The target is a DUF4258 domain-containing protein from Thermodesulfobacteriota.

Target sequence: MDLPYEPKKLETWIQEIRLLVSLEKVSLKKHCILRMRQRRISIDEFKEAMSHAKIVEYYQDDYPLPSALILGFTALGRPLHAVAALDQNSEMLWIITLYEPTIELWDDQFKNRK

Starting antibody Fv, with the heavy chain (HC) and light chain (LC) each numbered sequentially: VH: QVQLQQSGAELMKPGASVKISCKSTGYSLDLYPLEWIKQRPGHGLEWIGEILPANIEPNYNEKFKGKATFTADTSSNTAYMQLSSLTFEDSAVYYCARPTPGDLPMSLGYWGQGTSVTVSS VL: DIVMTQSPSSLSASLGGRVTITCKASQDIDDSLGWYQHRPGKGPRLLIHYDGGLPPGIPSRFSGGGSGRDYSFNISNLEPEDIATYYCLQNFDDSTFGGGTKLEIK

Co-folded model of the target and the binder:
């Protein structure tokens, strides 16, 4: 688990992520699109879950961009995890990994690994 | 800095099984898919498949289904590939590799050092 | 499966020279192709991103381009450390390497 990050910087980071989602400035890697189809995750479910996402883990030193594991829920309560990288130069949110977490591997809140 | 450290060389008999490890440092293993690649002399590089360690969700090249099995232990930040029913054609160097963020599609920017598997009687 | 046809299978060139390697995909792969170097005794490394960009630390004498089904890779001002086998990799649908191009420098 990474060291705690300054709460105000994390708040700013997640607010920027949510803003980019609302502006549809999100790039889904081909791998993520294929996984969405396999897991029957619609683009609307993805956008809904991510518009209220929270940071679960933040990786400031990831290369070439900082990344974070973020958590959101669809209207029907479906949990979604995404690994996202914020590219401030291109004003784009890159979705690197997208999946539905399971209780076999995660706690009831989907915030801590078992 | 991201590193993928693979287990050492293996000398195996036909019909045996071998398990190759790939330990990540510098990032949590479950952030990215992990790719497995075979380099057989005279045959170039072949993609074996990938695993999403966060869900333990493998995707195999059809050619390697039944031959390769991917697992991961995220608590030790280590992924594994098991090769079963070894034949002389499984003699190769095997690599793990990780994509980099910011590219579409993700290019494989981090590579392990390779694990040599030699199958001989 | 998407087949990547890489040409030529081998090249011989002079120091300071220029070489071109091509990959042709069996279908449109929407620029989802990268280029990799595999030097003897070392692991493979990424040289060219799918969009033609260079990872940090890769010299600008390496370049790549193309679209659709047809992609090219160039090395200018050849140096001795460029002796290697070069591969394209598509990851539009699963992943498929080209057959490789072994480069020798005279």
């Amino acid at each position: 688990m990474d060291l705690p990050y300054e709460p105000k910087k994390l708040e700013t980071w997640i607010q920027e992520i949510r803003l980019l989602v609302s502006l549809e400035k999100v790039s889904l890697k081909k791998h993520c699109i294929l996984r969405m189809r396999q897991r029957r995750i619609s683009i609307d479910e993805f956008k809904e879950a991510m518009s209220h996402a929270k940071i679960v883990e933040y990786y400031q030193d990831d290369y070439p961009l900082p990344s974070a594991l973020i958590l959101g829920f669809t209207a029907l309560g479906r949990p979604l995890h995404a690994v996202a990288a914020l590219d401030q130069n291109s004003e784009m949110l890159w979705i690197i990994t997208l999946y539905e977490p399971t209780i076999e591997l995660w706690d009831d809140q989907f915030k801590n690994r078992k | 800095q991201v590193q993928l450290q693979q287990s050492g060389a293996e000398l195996m008999k036909p019909g045996a099984s071998v398990k190759i490890s790939c330990k990540s440092t510098g990032y949590s293993l479950d952030l990215y898919p992990l790719e497995w690649i075979k380099q057989r002399p005279g045959h170039g590089l072949e993609w074996i498949g990938e695993i999403l360690p966060a869900n333990i969700e493998p995707n195999y090249n059809e050619k390697f289904k039944g031959k390769a099995t991917f697992t991961a232990d995220t608590s030790s930040n280590t992924a594994y590939m098991q090769l079963s029913s070894l034949t002389f054609e499984d003699s190769a160097v095997y690599y793990c590799a990780r994509p980099t963020p910011g590219d579409l599609p993700m290019s494989l920017g981090y590579w392990g050092q390779g694990t040599s598997v030699t199958v001989s009687s | 499966d998407i087949v990547m046809t890489q040409s030529p299978s081998s090249l011989s060139a002079s120091l300071g020279g220029r070489v071109t390697i091509t990959c042709k995909a069996s279908q449109d792969i929407d620029d989802s192709l990268g280029w990799y170097q595999h030097r003897p005794g070392k692991g493979p490394r990424l040289l060219i991103h799918y969009d033609g960009g260079l990872p940090p630390g890769i010299p600008s004498r390496f370049s790549g381009g193309g679209s659709g089904r047809d992609y090219s890779f160039n090395i200018s001002n050849l140096e001795p450390e460029d002796i290697a086998t070069y591969y394209c990799l598509q990851n539009f649908d699963d992943s498929t390497f080209g057959g490789g191009t072994k480069l020798e420098i005279k």

All structures here, and all verdicts on whether binding rises, falls or holds, come from computation rather than measurement.

## Variant 1: HC position 32

Methionine goes in place of HC Tyr32, in CDR-H1. The starting design cannot be placed reliably on the target, so the tyrosine has no known partners.

The Met32 variant shows essentially unchanged predicted binding. The methionine rests against target Ile96, a reasonable pairing of nonpolar side chains that apparently adds too little to matter. The starting sequence remains the working design.

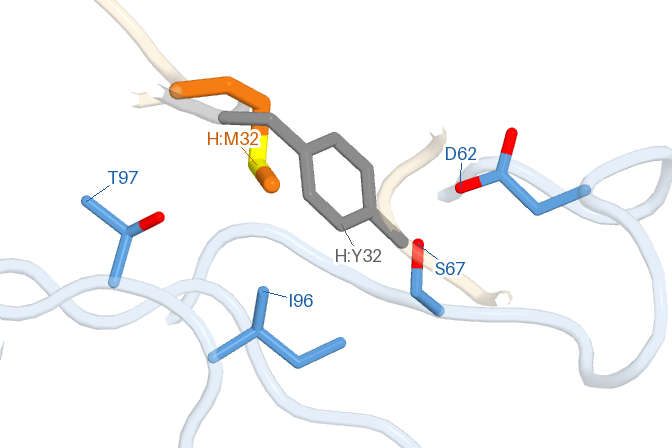
Methionine in place of HC Tyr32, with the old side chain in gray, the new one in orange, and target Asp62, Ser67, Ile96 and Thr97 in blue. These views use one predicted model apiece and draw its polar contacts as dashes; a bond that most other predictions lack is treated as absent in the text.

## Variant 2: HC position 57

Tryptophan goes in place of HC Glu57, a CDR-H2 residue with no established contacts.

The modelled interaction between the target and the Trp57 variant suffers. The binder's position stays uncertain, so no contact explains the cost of trading a negative charge for a large ring. Glu57 is kept.

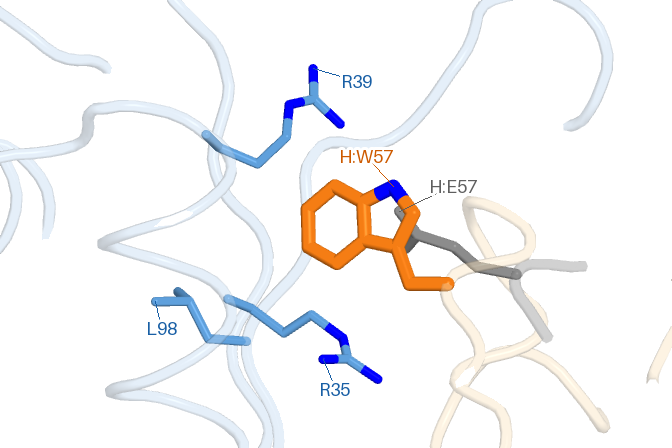
Tryptophan in place of HC Glu57, shown with target Arg35, Arg39 and Leu98.

## Variant 3: HC positions 103, 105 and 106

CDR-H3 takes phenylalanine in place of HC Asp103, glycine in place of HC Pro105 and isoleucine in place of HC Met106. None of the old residues has a known partner.

The prediction flags a possible affinity loss for this trio, and again no dependable complex emerges. The mutations remove a charge and may loosen the loop, but their effects cannot be separated. All are dropped.

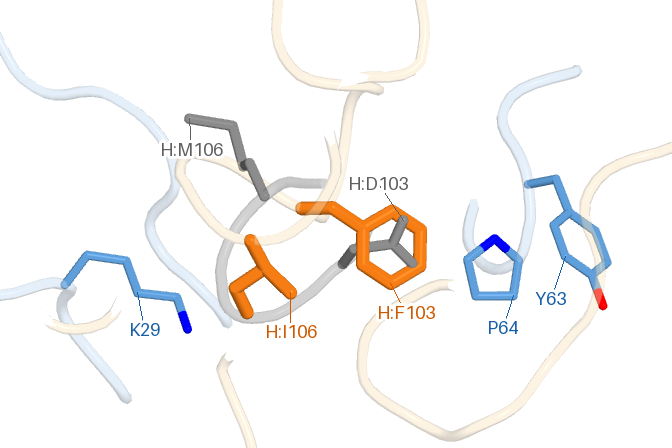
The HC Phe103 and Ile106 mutations with target Lys29, Tyr63 and Pro64, the old binder being laid onto the new pose.

## Variant 4: HC positions 50, 59 and 106

Alanine goes in place of HC Glu50 and glycine in place of HC Asn59, both in CDR-H2, with leucine in place of HC Met106. Their original contacts are likewise undefined.

By prediction, this variant probably binds less strongly. It too lacks a settled binding mode. Trimming polar side chains leaves fewer groups for hydrogen bonds and salt bridges, though that is only a possible cause. The working design stays as it is.

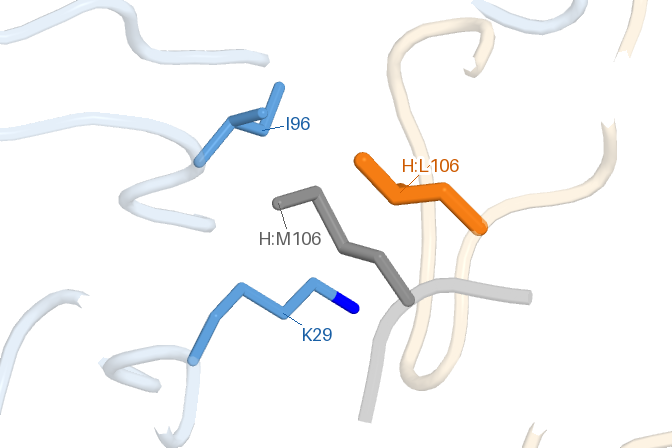
Leucine in place of HC Met106, shown with target Lys29 and Ile96.

## Variant 5: HC position 57

Tyrosine goes in place of HC Glu57, whose partners are still unknown.

The Tyr57 variant shows poorer predicted binding and no clear placement on the target. Both aromatic replacements thus fall short of glutamate, suggesting that this position prefers an acidic or less bulky side chain. Glu57 stays.

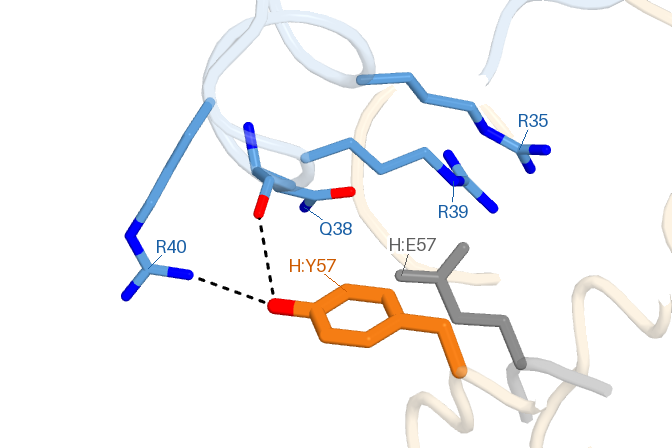
Tyrosine in place of HC Glu57, shown with target Arg35, Gln38, Arg39 and Arg40.

## Variant 6: HC position 31

Valine goes in place of HC Leu31, a CDR-H1 residue with no assignable contacts.

The computed interaction between the target and the Val31 variant benefits, and a defined complex appears. The valine nestles among Tyr59, Leu69, Val83 and Tyr99 on the target's strands and makes a backbone hydrogen bond with target Thr97. Its shorter side chain likely fills this hydrophobic patch while letting the main chain come close. This becomes the working design.

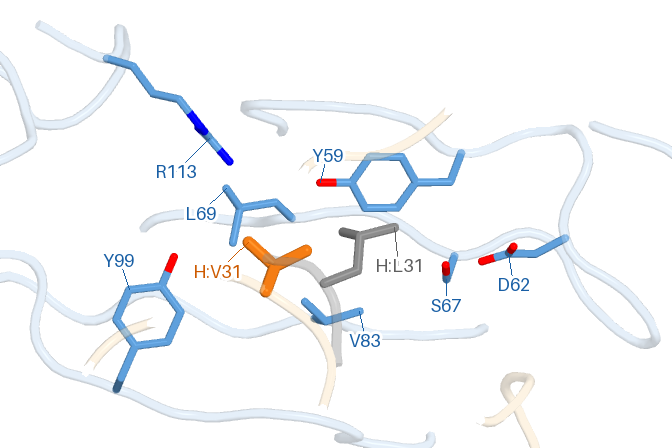
Valine in place of HC Leu31, amid target residues including Tyr59, Leu69, Val83 and Tyr99.

## Variant 7: LC position 92

Leucine goes in place of LC Phe92, in CDR-L3, where the ring only grazes target Lys30.

The calculation flags Leu92 as probably neutral for affinity. The leucine makes no lasting contact with the target, and in this pose the position seems too peripheral to matter. The mutation is not adopted.

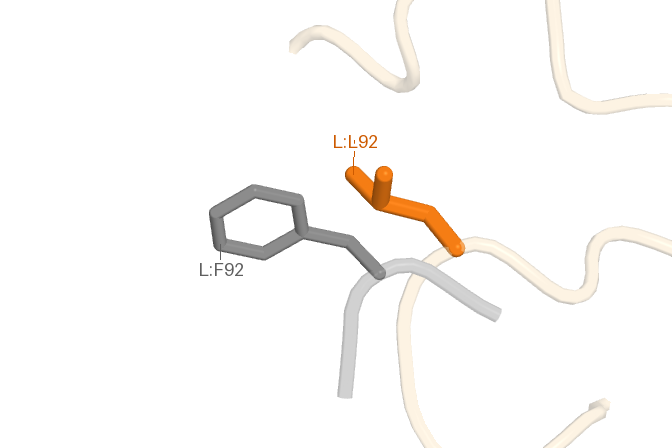
Leucine in place of LC Phe92, with no target residue near enough to be drawn.

## Variant 8: HC positions 31, 101 and 103

Isoleucine goes in place of HC Val31, and methionine in place of both HC Pro101 and HC Asp103. The valine occupies the hydrophobic patch, and the proline lies against target Asp62, Tyr63 and Ser67. The aspartate touches target Trp94 and has a backbone hydrogen bond with target Lys29.

This variant is expected to bind far less strongly, and the complex loses its definition. Disturbing the CDR-H1 anchor and the shape of CDR-H3 together may be too much, but no single mutation can be blamed. None is kept.

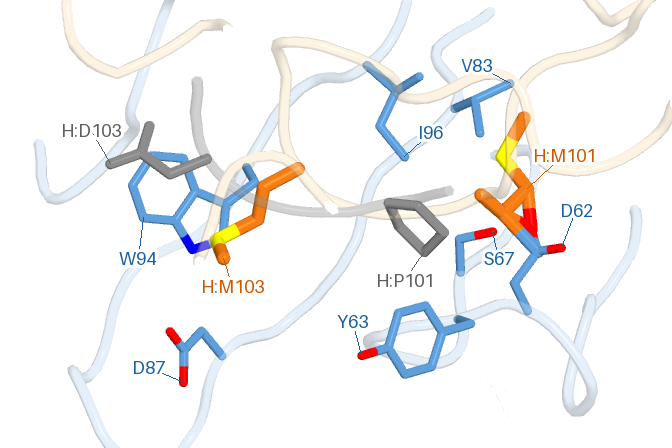
Methionines in place of HC Pro101 and Asp103, with target residues including Asp62, Tyr63, Ser67 and Trp94.

## Variant 9: HC positions 33, 104 and 105

Glutamate goes in place of HC Pro33 in CDR-H1, phenylalanine in place of HC Leu104, and threonine in place of HC Pro105. Pro33 only brushes target His31 and Thr97, Leu104 leans on target Lys29, and Pro105 has no steady partner.

The variant shows better predicted binding, in a shifted pose. HC Glu33 forms salt bridges with Arg35 and Arg39 on a target helix. HC Phe104 touches target Lys29 and Trp94, while HC Thr105 stays free.

Elsewhere, HC Glu50 pairs with target Arg35, HC Asp30 meets target Arg113, and HC Leu52 meets target Tyr99. The shift separates HC Arg98 from its salt-bridge partner, target Asp62, as well as HC Val31 from target Tyr99 and HC Pro101 from target Ser67. Matching acids to the arginines plausibly outweighs these losses, although Glu33 is not tested alone. All three mutations enter the working design.

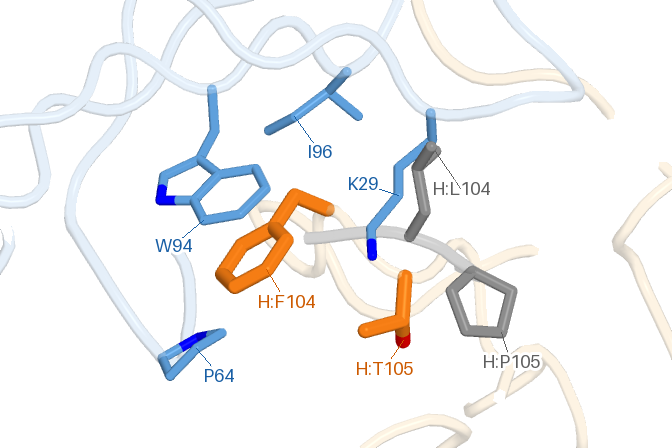
The HC Phe104 and Thr105 mutations with target Lys29, Pro64, Trp94 and Ile96, the old binder being laid onto the new pose.

## Variant 10: HC positions 31 and 101, LC position 92

Isoleucine goes in place of HC Val31, lysine in place of HC Pro101, and leucine in place of LC Phe92. The valine touches target Tyr59, Leu69 and Val83 and bonds to Thr97. The proline contacts target Asp62 and shares a main-chain hydrogen bond with Tyr63, while the phenylalanine rests on target Lys30.

The predicted interaction between the target and this variant suffers. HC Ile31 trades target Leu69 for Tyr99 and loses the Thr97 bond. HC Lys101 touches target Tyr59 and Asp62 and makes a backbone bond with Ser67, but gives up the one with Tyr63. LC Leu92 stays on target Lys30.

Hydrogen bonds also vanish from HC Tyr32 to target Asp62 and Ser67, and from HC Ala54 to target Trp106. The larger HC side chains may be nudging the loops out of register. The set is discarded.

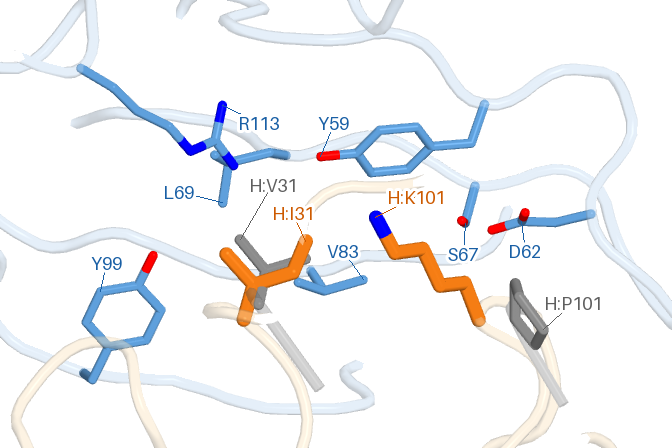
The HC Ile31 and Lys101 mutations, with target residues including Tyr59, Asp62, Ser67, Val83 and Tyr99.

## Variant 11: HC positions 52, 100 and 101

Aspartate goes in place of both HC Leu52 and HC Thr100, and serine in place of HC Pro101. The leucine lies on target Tyr99 and the threonine on target Tyr63, while the proline holds target Asp62 and Tyr63.

The prediction flags a large possible loss of affinity, with no trustworthy pose remaining. Burying charges against aromatic rings is generally costly, and HC Asp100 might also repel target Asp62. Losing the proline's rigidity could contribute too. The working design is retained.

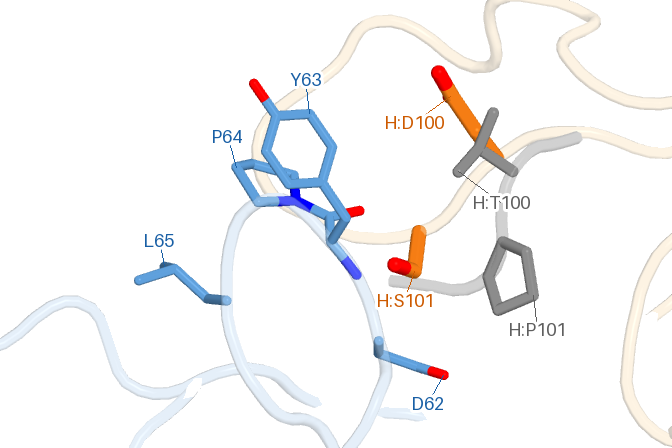
The HC Asp100 and Ser101 mutations with target Asp62, Tyr63, Pro64 and Leu65, the variant being laid onto the earlier design's pose.

## Variant 12: HC position 54

Glycine goes in place of HC Ala54, a CDR-H2 residue that sits against target Tyr99 and makes a backbone hydrogen bond with target Trp106.

In the model, the Gly54 variant probably binds less strongly. The glycine merely skims target Thr102 and Leu105. HC Val31, Ile56 and Glu57 lose touch with target Leu69, Leu105 and Arg39, respectively. New contacts, including hydrogen bonds from HC Glu33 to target Thr97 and from LC Asp30 to target Lys29, do not compensate. Alanine's methyl group likely both packs and steadies the loop, and it is kept.

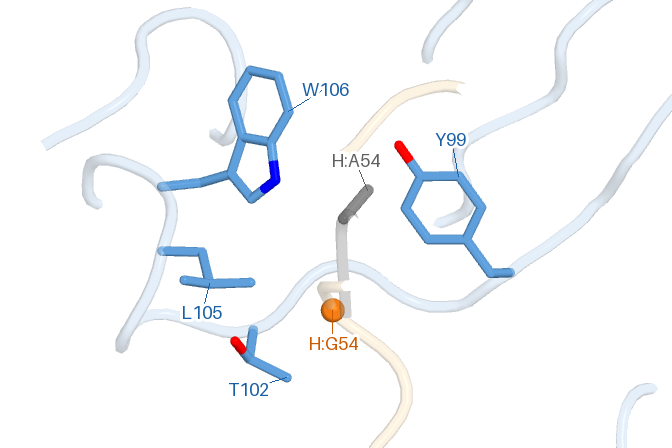
Glycine in place of HC Ala54, shown with target Tyr99, Thr102, Leu105 and Trp106.

## Variant 13: HC positions 31 and 54, LC position 93

Methionine goes in place of HC Val31, isoleucine in place of HC Ala54, and glutamate in place of LC Asp93. The HC residues adjoin the target's hydrophobic patch and make backbone bonds with target Thr97 and Trp106, respectively. The CDR-L3 aspartate rests on target Leu34.

The variant shows much poorer predicted binding. HC Met31 still touches target Tyr59, Leu69 and Val83, and HC Ile54 touches target Tyr99 and Trp106, but both backbone bonds are gone. LC Glu93 hardly reaches target Leu34. HC Asp30 also parts from target Arg113, and HC Tyr32 from target Ser67 and Val83. Extra bulk may prop the surfaces apart, so that nonpolar contact survives while close hydrogen bonding fails. Nothing is carried forward.

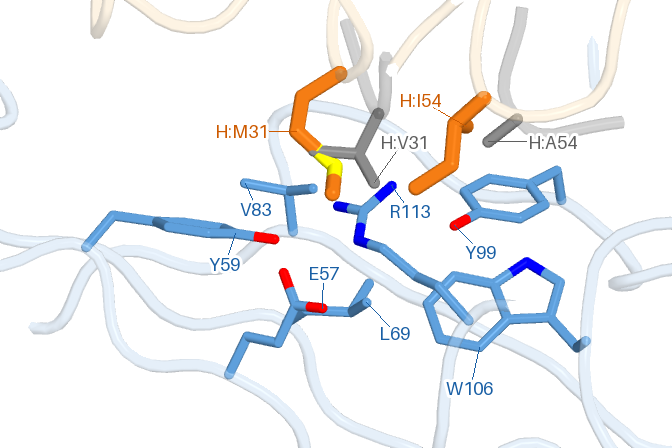
The HC Met31 and Ile54 mutations, with target residues including Tyr59, Leu69, Val83, Tyr99 and Trp106.

## Variant 14: LC position 92

Leucine goes in place of LC Phe92, as the sole mutation. In the present working design, the ring packs against target Lys30.

The modelled interaction between the target and the Leu92 variant benefits. The leucine contacts Lys30, His31 and Leu34 along the target helix, where its branched shape seems to fit better than a flat ring. The same mutation is neutral in variant 7, so its value likely depends on the pose adopted in variant 9. Leu92 joins the working design.

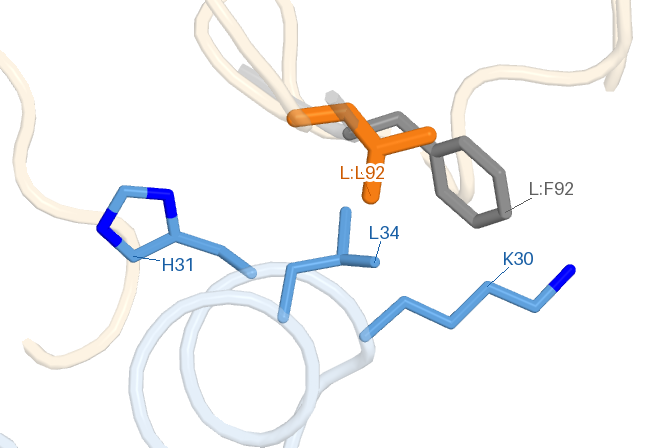
Leucine in place of LC Phe92, shown with target Lys30, His31 and Leu34.

## Variant 15: HC positions 28, 52 and 104

Threonine goes in place of HC Ser28 in CDR-H1, methionine in place of HC Leu52, and leucine in place of HC Phe104, restoring the starting residue there. The serine hydrogen-bonds to target Arg113, Leu52 lies on target Tyr99, and the phenylalanine touches target Lys29 and Trp94.

The calculation flags a possible affinity gain. HC Met52 spans target Arg39 and Tyr99, and HC Leu104 settles against target Leu65 and Trp94. LC His49 and Tyr50 now meet target Pro64. HC Thr28, however, only grazes target Arg113, and HC Tyr32 loses its hydrogen bond to target Asp62. Broader packing plausibly repays the lost bonds, though the credit cannot be divided. All three mutations are adopted.

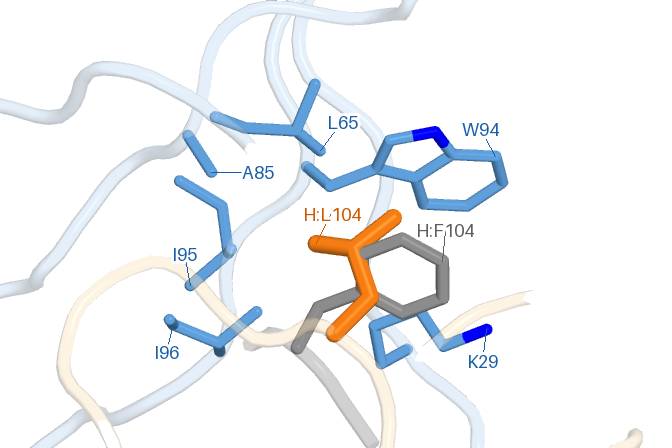
Leucine in place of HC Phe104, with target residues including Lys29, Leu65, Trp94 and Ile96.

## Variant 16: HC positions 33 and 102, LC position 92

Isoleucine goes in place of HC Glu33, aspartate in place of HC Gly102, and tyrosine in place of LC Leu92. The glutamate bridges target Arg35 and Arg39. The glycine lightly touches target Asp62 through Leu65 and Ile96, and the leucine lies along target Lys30, His31 and Leu34.

This variant is predicted to bind far less strongly, and it can no longer be positioned with confidence. Isoleucine cannot form salt bridges, the aspartate adds bulk and charge near target Asp62, and tyrosine returns a ring to a site that suits leucine. Any of these could be responsible, and none is kept.

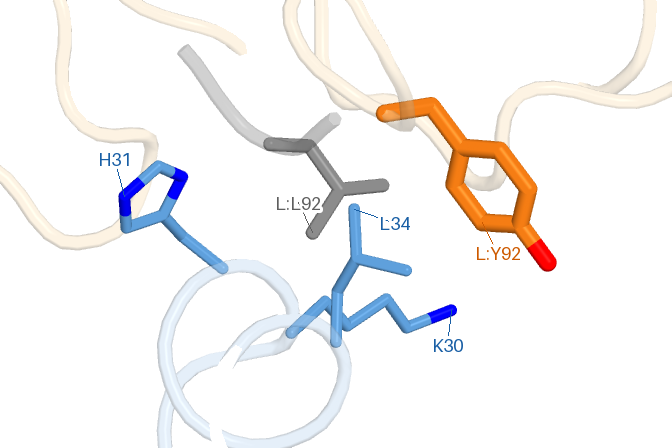
Tyrosine in place of LC Leu92, shown with target Lys30, His31 and Leu34.

## The resulting design

Variant 15 is the best overall. It carries HC Thr28, Val31, Glu33, Met52 and Thr105, together with LC Leu92. Its predicted binding is far better than that of the start, although the modelled interface is only moderately certain.

Final sequence: VH: QVQLQQSGAELMKPGASVKISCKSTGYTLDVYELEWIKQRPGHGLEWIGEIMPANIEPNYNEKFKGKATFTADTSSNTAYMQLSSLTFEDSAVYYCARPTPGDLTMSLGYWGQGTSVTVSS VL: DIVMTQSPSSLSASLGGRVTITCKASQDIDDSLGWYQHRPGKGPRLLIHYDGGLPPGIPSRFSGGGSGRDYSFNISNLEPEDIATYYCLQNLDDSTFGGGTKLEIK

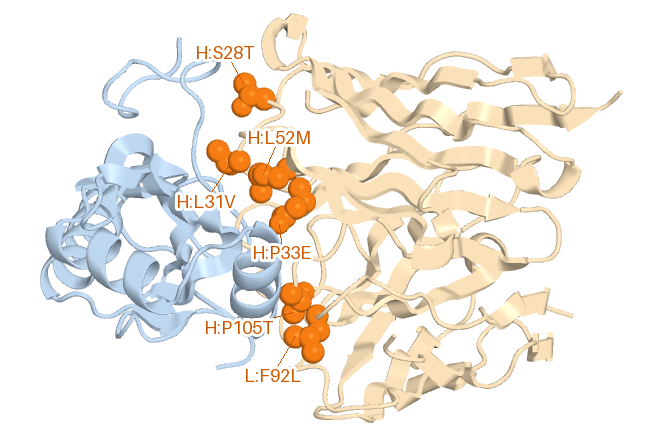
The whole final complex, with the target in pale blue, the binder in pale orange, and side chains that differ from the start as orange spheres.

## What the target wants

The predictions favor compact nonpolar side chains against the target's strands. HC Val31 contacts target Leu69, Val83 and Tyr99 and keeps its backbone bond with Thr97. Beside it, HC Tyr32 covers target Val83, Ile96 and Thr97, while HC Ala54 and the flexible Met52 flank target Tyr99. Valine at HC 31 and leucine at LC 92, which lies on target Lys30, His31 and Leu34, are the gains shown by single mutations.

Around this core, the models favor acids facing the target's basic residues. HC Glu33 pairs with target Arg35 and Arg39, HC Glu50 with Arg35, HC Asp30 with Arg113, and LC Asp30 with Lys29. HC Glu57 also lies against target Arg39. In CDR-H3, Pro101 bonds to the main chain of target Tyr63 and Leu104 packs on target Leu65 and Trp94, with LC His49 and Tyr50 covering target Pro64.

The predictions disfavor glycine at HC 54 and, as tested in the starting design, aromatic rings at HC 57. Evidence from combined mutations also cautions against enlarging HC 31 or 54, replacing HC Pro101, removing the acid at HC 33, or adding acids at HC 52, 100 or 102. Close fit that preserves backbone hydrogen bonds appears to count for more than added bulk.